Mutations in an antibody Fv directed at ribosomal protein uL22

The target is large ribosomal subunit protein uL22 from the Bacteroidota/Chlorobiota group.

Target sequence: MEARAVKRYTRSSPRKMRLVIDLIRGKSVVQALNILQFHEKHAAKAAELTLKSAINNLTQKDAGINPESIIVKECFVDPGPTLKRISPAPMGRAYRIRKRSHHLTIVVTTKQ

Starting Fv, numbered sequentially along each chain: VH: QVQLQESGPGLVKPSETLSLTCTVSGFLEEDDLLHWVRQAPGKGLEWLGVINTDGETRYNTPFTSRLTISVDTSKNQFSLKLSSVTAADTAVYYCARTNEYSDTHWGQGTLVTVSS VL: EIVLTQSPDFQSVTPKEKVTITCRASQSVINFLHWYQQKPDQSPKLLIKHARDLLSGIPSRFSGSGSGTDFTLTINSLEAEDAATYYCQQSFSLPLTFGQGTKLEIK

The two are predicted to dock like this:
Amino acid sequence: MEARAVKRYTRSSPRKMRLVIDLIRGKSVVQALNILQFHEKHAAKAAELTLKSAINNLTQKDAGINPESIIVKECFVDPGPTLKRISPAPMGRAYRIRKRSHHLTIVVTTKQ
Amino acid sequence: QVQLQESGPGLVKPSETLSLTCTVSGFLEEDDLLHWVRQAPGKGLEWLGVINTDGETRYNTPFTSRLTISVDTSKNQFSLKLSSVTAADTAVYYCARTNEYSDTHWGQGTLVTVSS
Amino acid sequence: EIVLTQSPDFQSVTPKEKVTITCRASQSVINFLHWYQQKPDQSPKLLIKHARDLLSGIPSRFSGSGSGTDFTLTINSLEAEDAATYYCQQSFSLPLTFGQGTKLEIK
Repeated sequence: MEARAVKRYTRSSPRKMRLVIDLIRGKSVVQALNILQFHEKHAAKAAELTLKSAINNLTQKDAGINPESIIVKECFVDPGPTLKRISPAPMGRAYRIRKRSHHLTIVVTTKQ
Repeated sequence: QVQLQESGPGLVKPSETLSLTCTVSGFLEEDDLLHWVRQAPGKGLEWLGVINTDGETRYNTPFTSRLTISVDTSKNQFSLKLSSVTAADTAVYYCARTNEYSDTHWGQGTLVTVSS
Repeated sequence: EIVLTQSPDFQSVTPKEKVTITCRASQSVINFLHWYQQKPDQSPKLLIKHARDLLSGIPSRFSGSGSGTDFTLTINSLEAEDAATYYCQQSFSLPLTFGQGTKLEIK
């Protein structure tokens, strides 16, 4: 039995996020939450929220699941669409401002 | 069998630093979480903070300026220092260990009285 | 910070009756909710972890239920030795927090 959560995120680089999620891959969700809660970085907070959502999604399928039996099966970062924004400028000229976004995916599953 | 034992002075003067040590029988494991919790006389349980075996800490908000938790894995000990104590810090202080299976074992507790 | 509110604060109970204690969290803790028993002059003892998992050596008359924000500890047939104060505790978010406690007394 598995579930996933996806979080759109713009406040950290994919490299920083990958460093954080490498710490939790393959861990039980109890261990993973402990790891993330000791880190105070933006990436760790985003990962923590995404993991909590994935756990919640799994427990909605079966509320009796023991958290110690849930593991982080997969976690990865993909590029999201580039956000475009038009800024006003003097003399009527418009400029485009690009903000990079990415999607963090965390998949949790029962061990058996 | 995991056993925890608190040790330290039972009487501390106001404005001084309360210092306690918890000794864990056996070895501290990599995934252990080591807690300090207190209970004022006739009151409920108050979590003070936690340390892992890497020495990383998290403290309850009211204590962030006064509390220091440290660990010595070579001695299987972790300690608490609470500075600038007042009578409000009089409590039974417990150490506790949560293992990787989320089992938590508590020490017997030690009463610390803050009095002139 | 997640606040845990227990009900009732006190209960005087006749032996062999069923006892129910509730714990309400100010926000979801999923099933990261634990129950402790504390007898006078003793340290707390973990009874139930993760809402419903009974620890080894705990009598089967104890059970837990609930998820999200509403949790229940049940003692199916109260024994005299069960007179104690009971606390719920959440481990979902730091800081870790306890309920205010429920004191059970024997009539």

All structures and binding effects described here are computed, not measured.

Round 1. Heavy Asn52Ser and Ser102Asn replace an asparagine resting against target Phe38 and a serine whose backbone hydrogen-bonds to target Glu68. If the Fv takes on both, its engagement with the target will likely be impaired. No reliable pose emerges. The shorter Ser52 may cover Phe38 less well, but either mutation could be responsible.

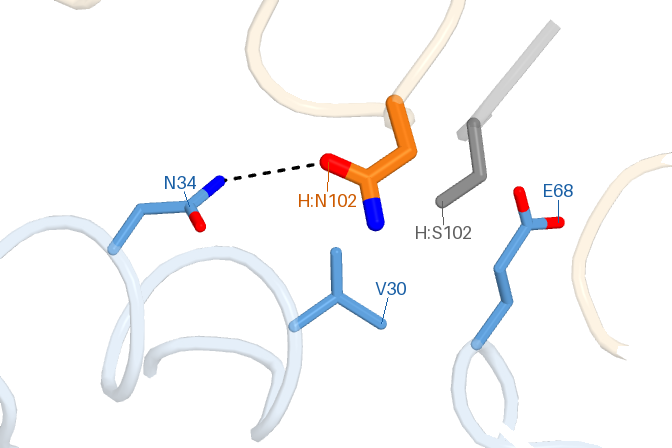
Heavy Ser102Asn, with the old side chain in gray, the new one in orange, and target Val30, Asn34 and Glu68 in blue. Only one of the repeated predictions is pictured each time, with dashes for its possible hydrogen bonds; some don't hold up in repeat predictions, and the text doesn't count them.

Round 2. Heavy Glu56Tyr alters a CDR-H2 residue that also lies against target Phe38. When it is introduced into the current lead, still the starting Fv, predicted binding declines sharply. The complex cannot be modelled with confidence; the rigid ring may fit poorly, or the negative charge may matter.

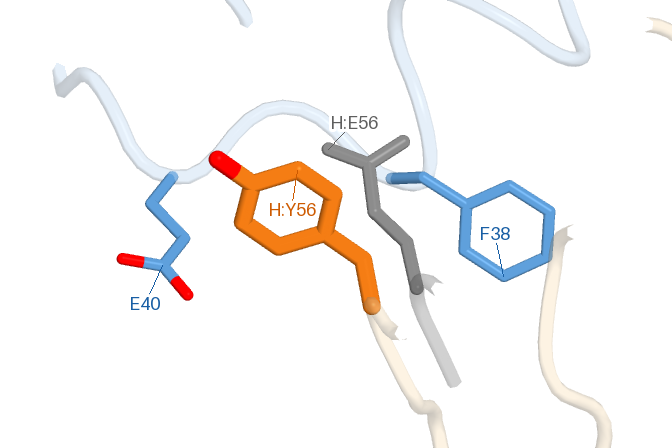
Heavy Glu56Tyr with target Phe38 and Glu40.

Round 3. Heavy Asn52Met and light Arg52Ser change residues touching target Phe38 and Gly64, respectively. The pair is predicted to weaken binding greatly. The new contacts are uncertain, although losing a compact amide at one site or a long side chain at the other could loosen the fit.

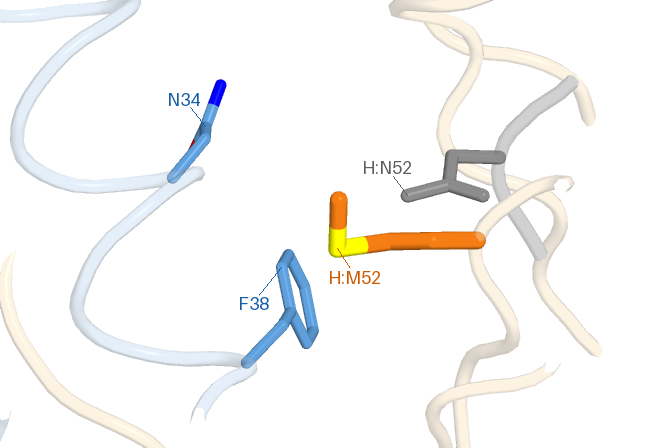
Heavy Asn52Met with target Asn34 and Phe38.

Round 4. Heavy Asn52Ile, beside target Phe38, accompanies light Leu94Glu, which replaces a leucine packed against target Gln37. Predicted binding under these mutations is severely impaired. Branching at heavy 52 and charge at light 94 are both plausible causes, with no dependable structure to distinguish them.

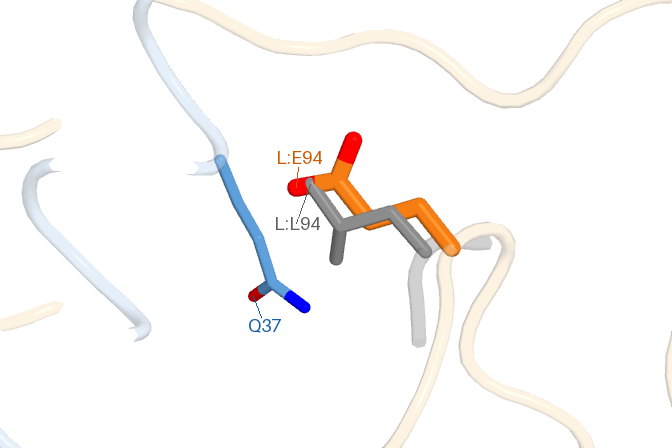
Light Leu94Glu, overlaid on the earlier pose, with target Gln37.

Round 5. Heavy Tyr101Arg replaces a CDR-H3 tyrosine that only grazes target Glu68. With this mutation, the Fv is predicted to bind more tightly, and the variant becomes the current lead. Arginine makes similarly marginal contact, so contacts do not explain the gain. Longer-range attraction to the glutamate may contribute.

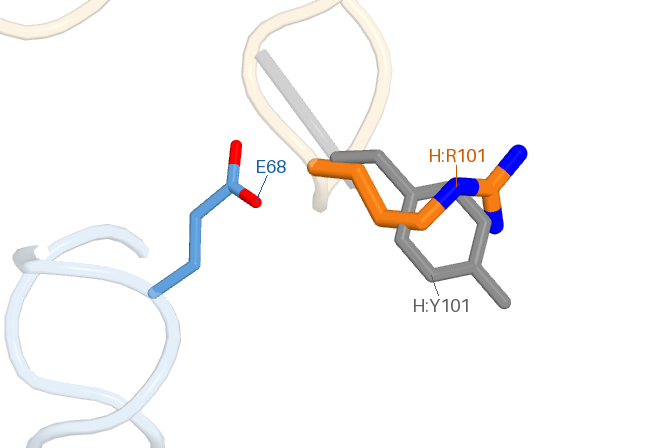
Heavy Tyr101Arg with target Glu68.

Round 6. Heavy Arg58His is paired with light Phe32Tyr. The arginine hydrogen-bonds to the backbone of target Gln37, leans on Phe38 and forms a salt bridge with Glu40; the phenylalanine sits against target Leu33, Ile55 and Pro67. In summary, the prediction is a major setback. No pose is well defined, but histidine probably lacks the reach and charge for the bridge, and a hydroxyl may suit the nonpolar patch poorly.

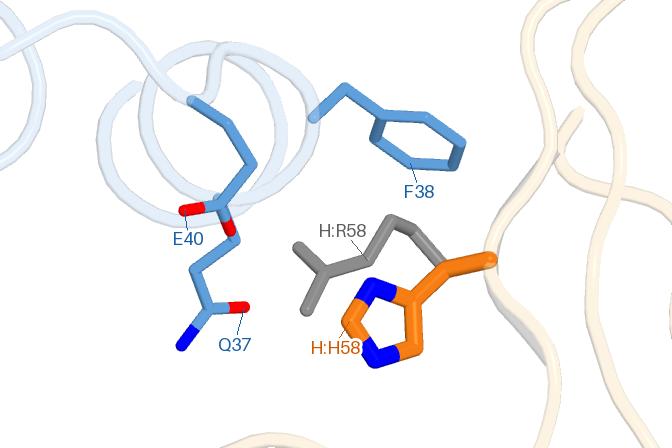
Heavy Arg58His, overlaid on the earlier pose, with target Gln37, Phe38 and Glu40.

Round 7. Heavy Glu100Tyr replaces a hydrogen-bond partner of target Gln31. Light Phe92Asn changes a residue that packs against target Lys52 and bonds through its backbone to Gln37 and Lys52. If the Fv takes on both, engagement will likely be much poorer. The binding geometry is unresolved; loss of either the glutamate's bond or the nonpolar cover over Lys52 could be the cause.

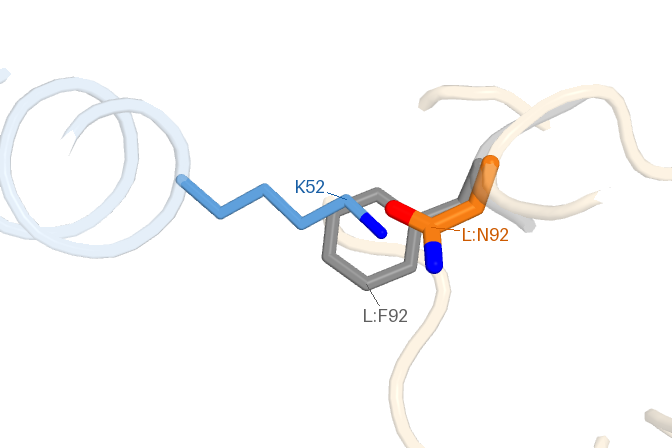
Light Phe92Asn with target Lys52.

Round 8. Heavy Glu56Arg reverses a charge beside target Phe38, while light Ser93Met replaces a serine hydrogen-bonded to target Lys52. When both enter the current lead, modelled binding falls steeply. The Fv cannot be placed reliably. Methionine's lack of a hydroxyl may matter, as may the loss of glutamate, shared with round 2.

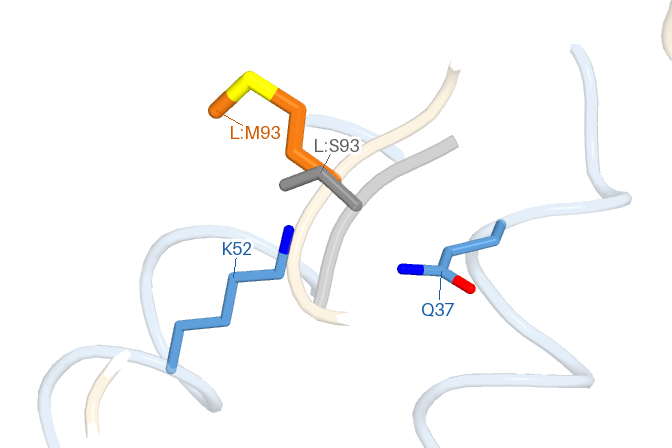
Light Ser93Met with target Gln37 and Lys52.

Round 9. Heavy Asp31Gln and Asn52Phe alter a hydrogen-bond partner of target Gln31 and a neighbor of target Phe38. Together they are expected to weaken binding substantially, and they yield no trustworthy pose. Small, flexible, branched and aromatic replacements at heavy 52 have now all accompanied losses. This suggests a preference for asparagine, although none is tested alone.

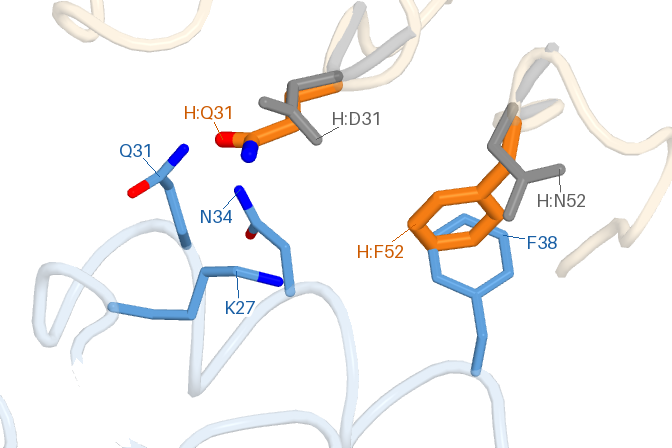
Heavy Asp31Gln and Asn52Phe, overlaid on the earlier pose, with target Lys27, Gln31, Asn34 and Phe38.

Round 10. Heavy Val50Ala trims a side chain touching target Phe38, and light Lys49Thr replaces a framework lysine salt-bridged to target Glu68. Computed binding under this pair is impaired. Heavy Ala50 still reaches Phe38, but heavy Asn52 no longer does, and light Thr49 makes no stable contact. Heavy Arg58 gains a bond to the target His39 backbone and light Asp53 packs against target Asn66, apparently without compensating.

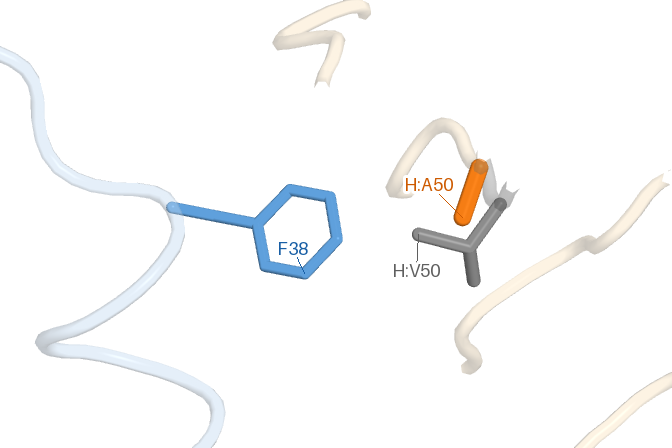
Heavy Val50Ala with target Phe38.

Round 11. Light Asn31Tyr replaces a CDR-L1 residue that hydrogen-bonds to the backbone of target Ile65 and touches Pro67. With it, the Fv is predicted to bind far less tightly. Tyrosine contacts target Thr59 and Pro67 and bonds to the Ala63 backbone, but the pose shifts and light Asp53 loses its bond to target Asn66. The larger ring probably pushes the Fv out of register with this loop.

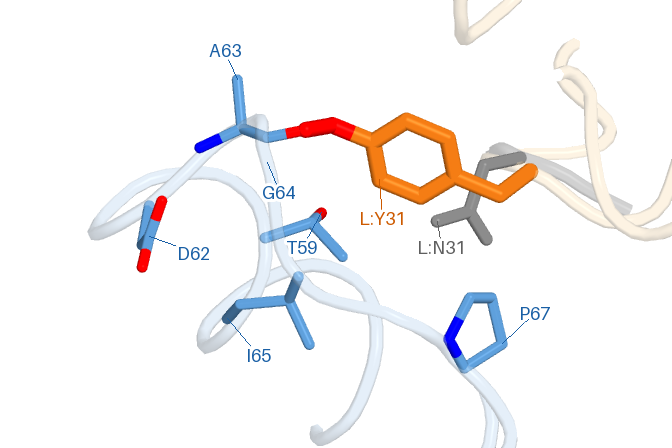
Light Asn31Tyr with target Thr59, Ala63, Ile65, Pro67 and nearby residues.

Round 12. Heavy Leu33Phe enlarges a residue lying against target Asn34 and Phe38, and heavy Arg58Tyr replaces the arginine engaging target Gln37, Phe38 and Glu40. Overall, this is a large predicted setback. The contacts cannot be assigned, but tyrosine cannot form the salt bridge, and two added rings may crowd Phe38.

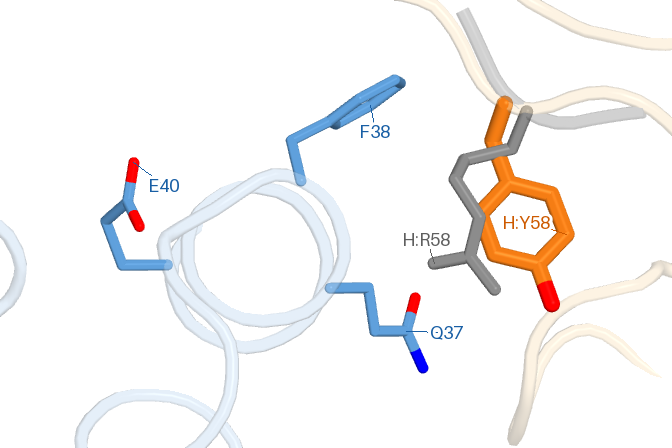
Heavy Arg58Tyr with target Gln37, Phe38 and Glu40.

Round 13. Light Lys49Asn changes only the salt-bridge partner of target Glu68. If the Fv takes it on, engagement will likely be strongly impaired. Although no convincing pose results, both neutral replacements at this position accompany losses, pointing to a need for lysine's charge and reach.

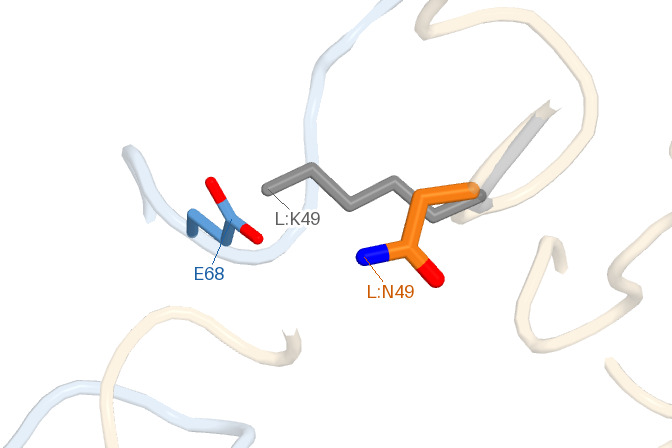
Light Lys49Asn, overlaid on the earlier pose, with target Glu68.

Round 14. Light Asp53Gln and Phe92Leu replace the aspartate bonded to target Asn66 and the phenylalanine engaging target Gln37 and Lys52. When they are introduced, predicted binding improves greatly, and both join the current lead. Light Gln53 keeps the hydrogen bond and adds packing against Asn66. Light Leu92 still rests on Lys52, retaining the backbone bond to Gln37 but not to Lys52, and heavy Arg58 gains packing against target Glu40. A closer fit may explain the gain, which cannot be assigned to either mutation alone.

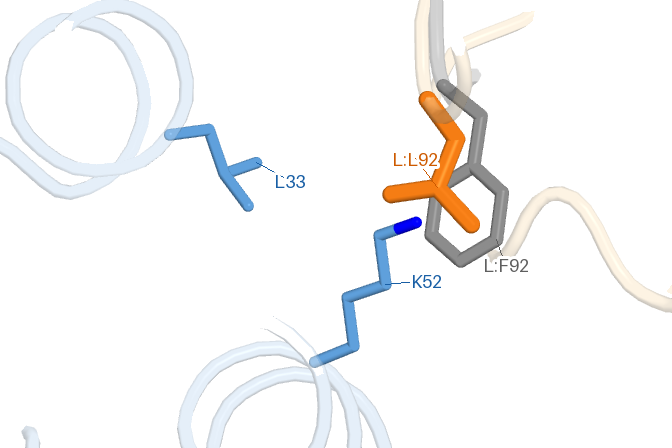
Light Phe92Leu with target Leu33 and Lys52.

Round 15. Heavy Glu100Gly and Asp103Leu remove two CDR-H3 acids, neither in stable contact with the target in the current lead. The pair is predicted to strengthen binding and is carried forward. The backbones of heavy Gly100 and Asn99 now bond to target Asn34 and Gln31, respectively, while heavy Arg101 gains packing against target Val30 and heavy Asp31 against target Gln31. Heavy Leu103 makes no lasting contact, and light Leu92 loses its bond to target Gln37. Glycine's flexibility or the reduced negative charge may let the loop settle against the target helix.

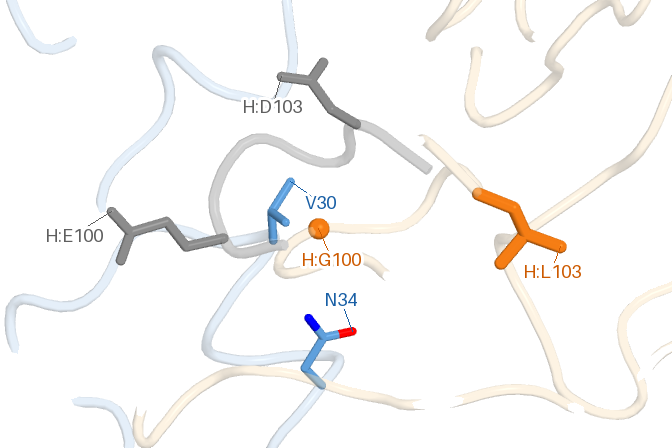
Heavy Glu100Gly and Asp103Leu with target Val30 and Asn34, the earlier Fv overlaid on the new pose.

Round 16. Heavy Arg101Tyr is combined with light Asn31Asp. The arginine now lies against target Val30 and Leu33 and hydrogen-bonds to Asn34 and Gln37; the asparagine engages target Ile65 and Pro67. In sum, the prediction is a severe setback. Heavy Tyr101 contacts only Asn34, and the contacts just gained by heavy Asp31, Asn99 and Gly100 disappear. Light Asp31 still touches Pro67 but loses the Ile65 backbone bond, probably because its carboxylate cannot donate a hydrogen bond. Both mutations may contribute.

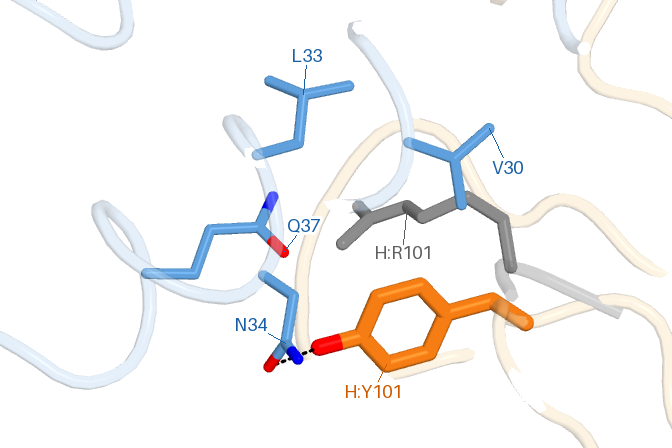
Heavy Arg101Tyr with target Val30, Leu33, Asn34 and Gln37.

The best design is that of round 15, carrying heavy Glu100Gly, Tyr101Arg and Asp103Leu with light Asp53Gln and Phe92Leu. Its interface is modelled with confidence, and it is predicted to bind far better than the starting Fv.

Final sequence: VH: QVQLQESGPGLVKPSETLSLTCTVSGFLEEDDLLHWVRQAPGKGLEWLGVINTDGETRYNTPFTSRLTISVDTSKNQFSLKLSSVTAADTAVYYCARTNGRSLTHWGQGTLVTVSS VL: EIVLTQSPDFQSVTPKEKVTITCRASQSVINFLHWYQQKPDQSPKLLIKHARQLLSGIPSRFSGSGSGTDFTLTINSLEAEDAATYYCQQSLSLPLTFGQGTKLEIK

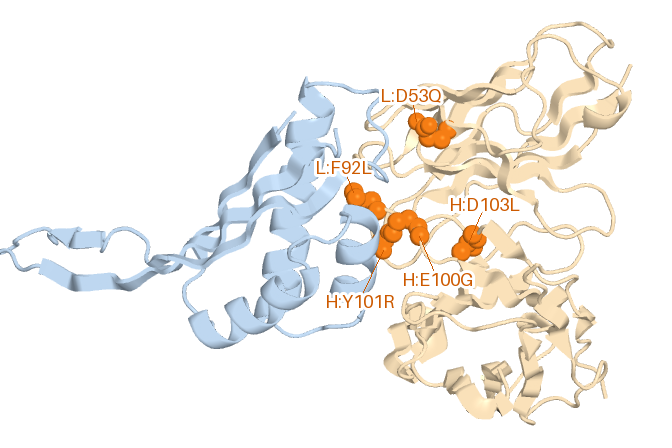
The final complex, with the target in pale blue, the Fv in pale orange and the mutated side chains as orange spheres.

The predictions favor long, positive side chains facing the target's acids: light Lys49 at Glu68 and heavy Arg58 at Glu40. Around target Phe38 they favor keeping heavy Leu33, Val50, Asn52 and Glu56. Along the target helix from Val30 to Gln37, they favor a less acidic CDR-H3 containing Gly100 and Arg101. In the light chain, the preferred set is nonpolar Phe32 against target Leu33, Ile55 and Pro67, the amides Asn31 and Gln53 at target Ile65 and Asn66, and aliphatic Leu92 with hydroxyl-bearing Ser93 at target Lys52. They disfavor added rings around Phe38, a bulky or acidic residue at light 31, and removal of either salt bridge, though many of these preferences rest on paired mutations.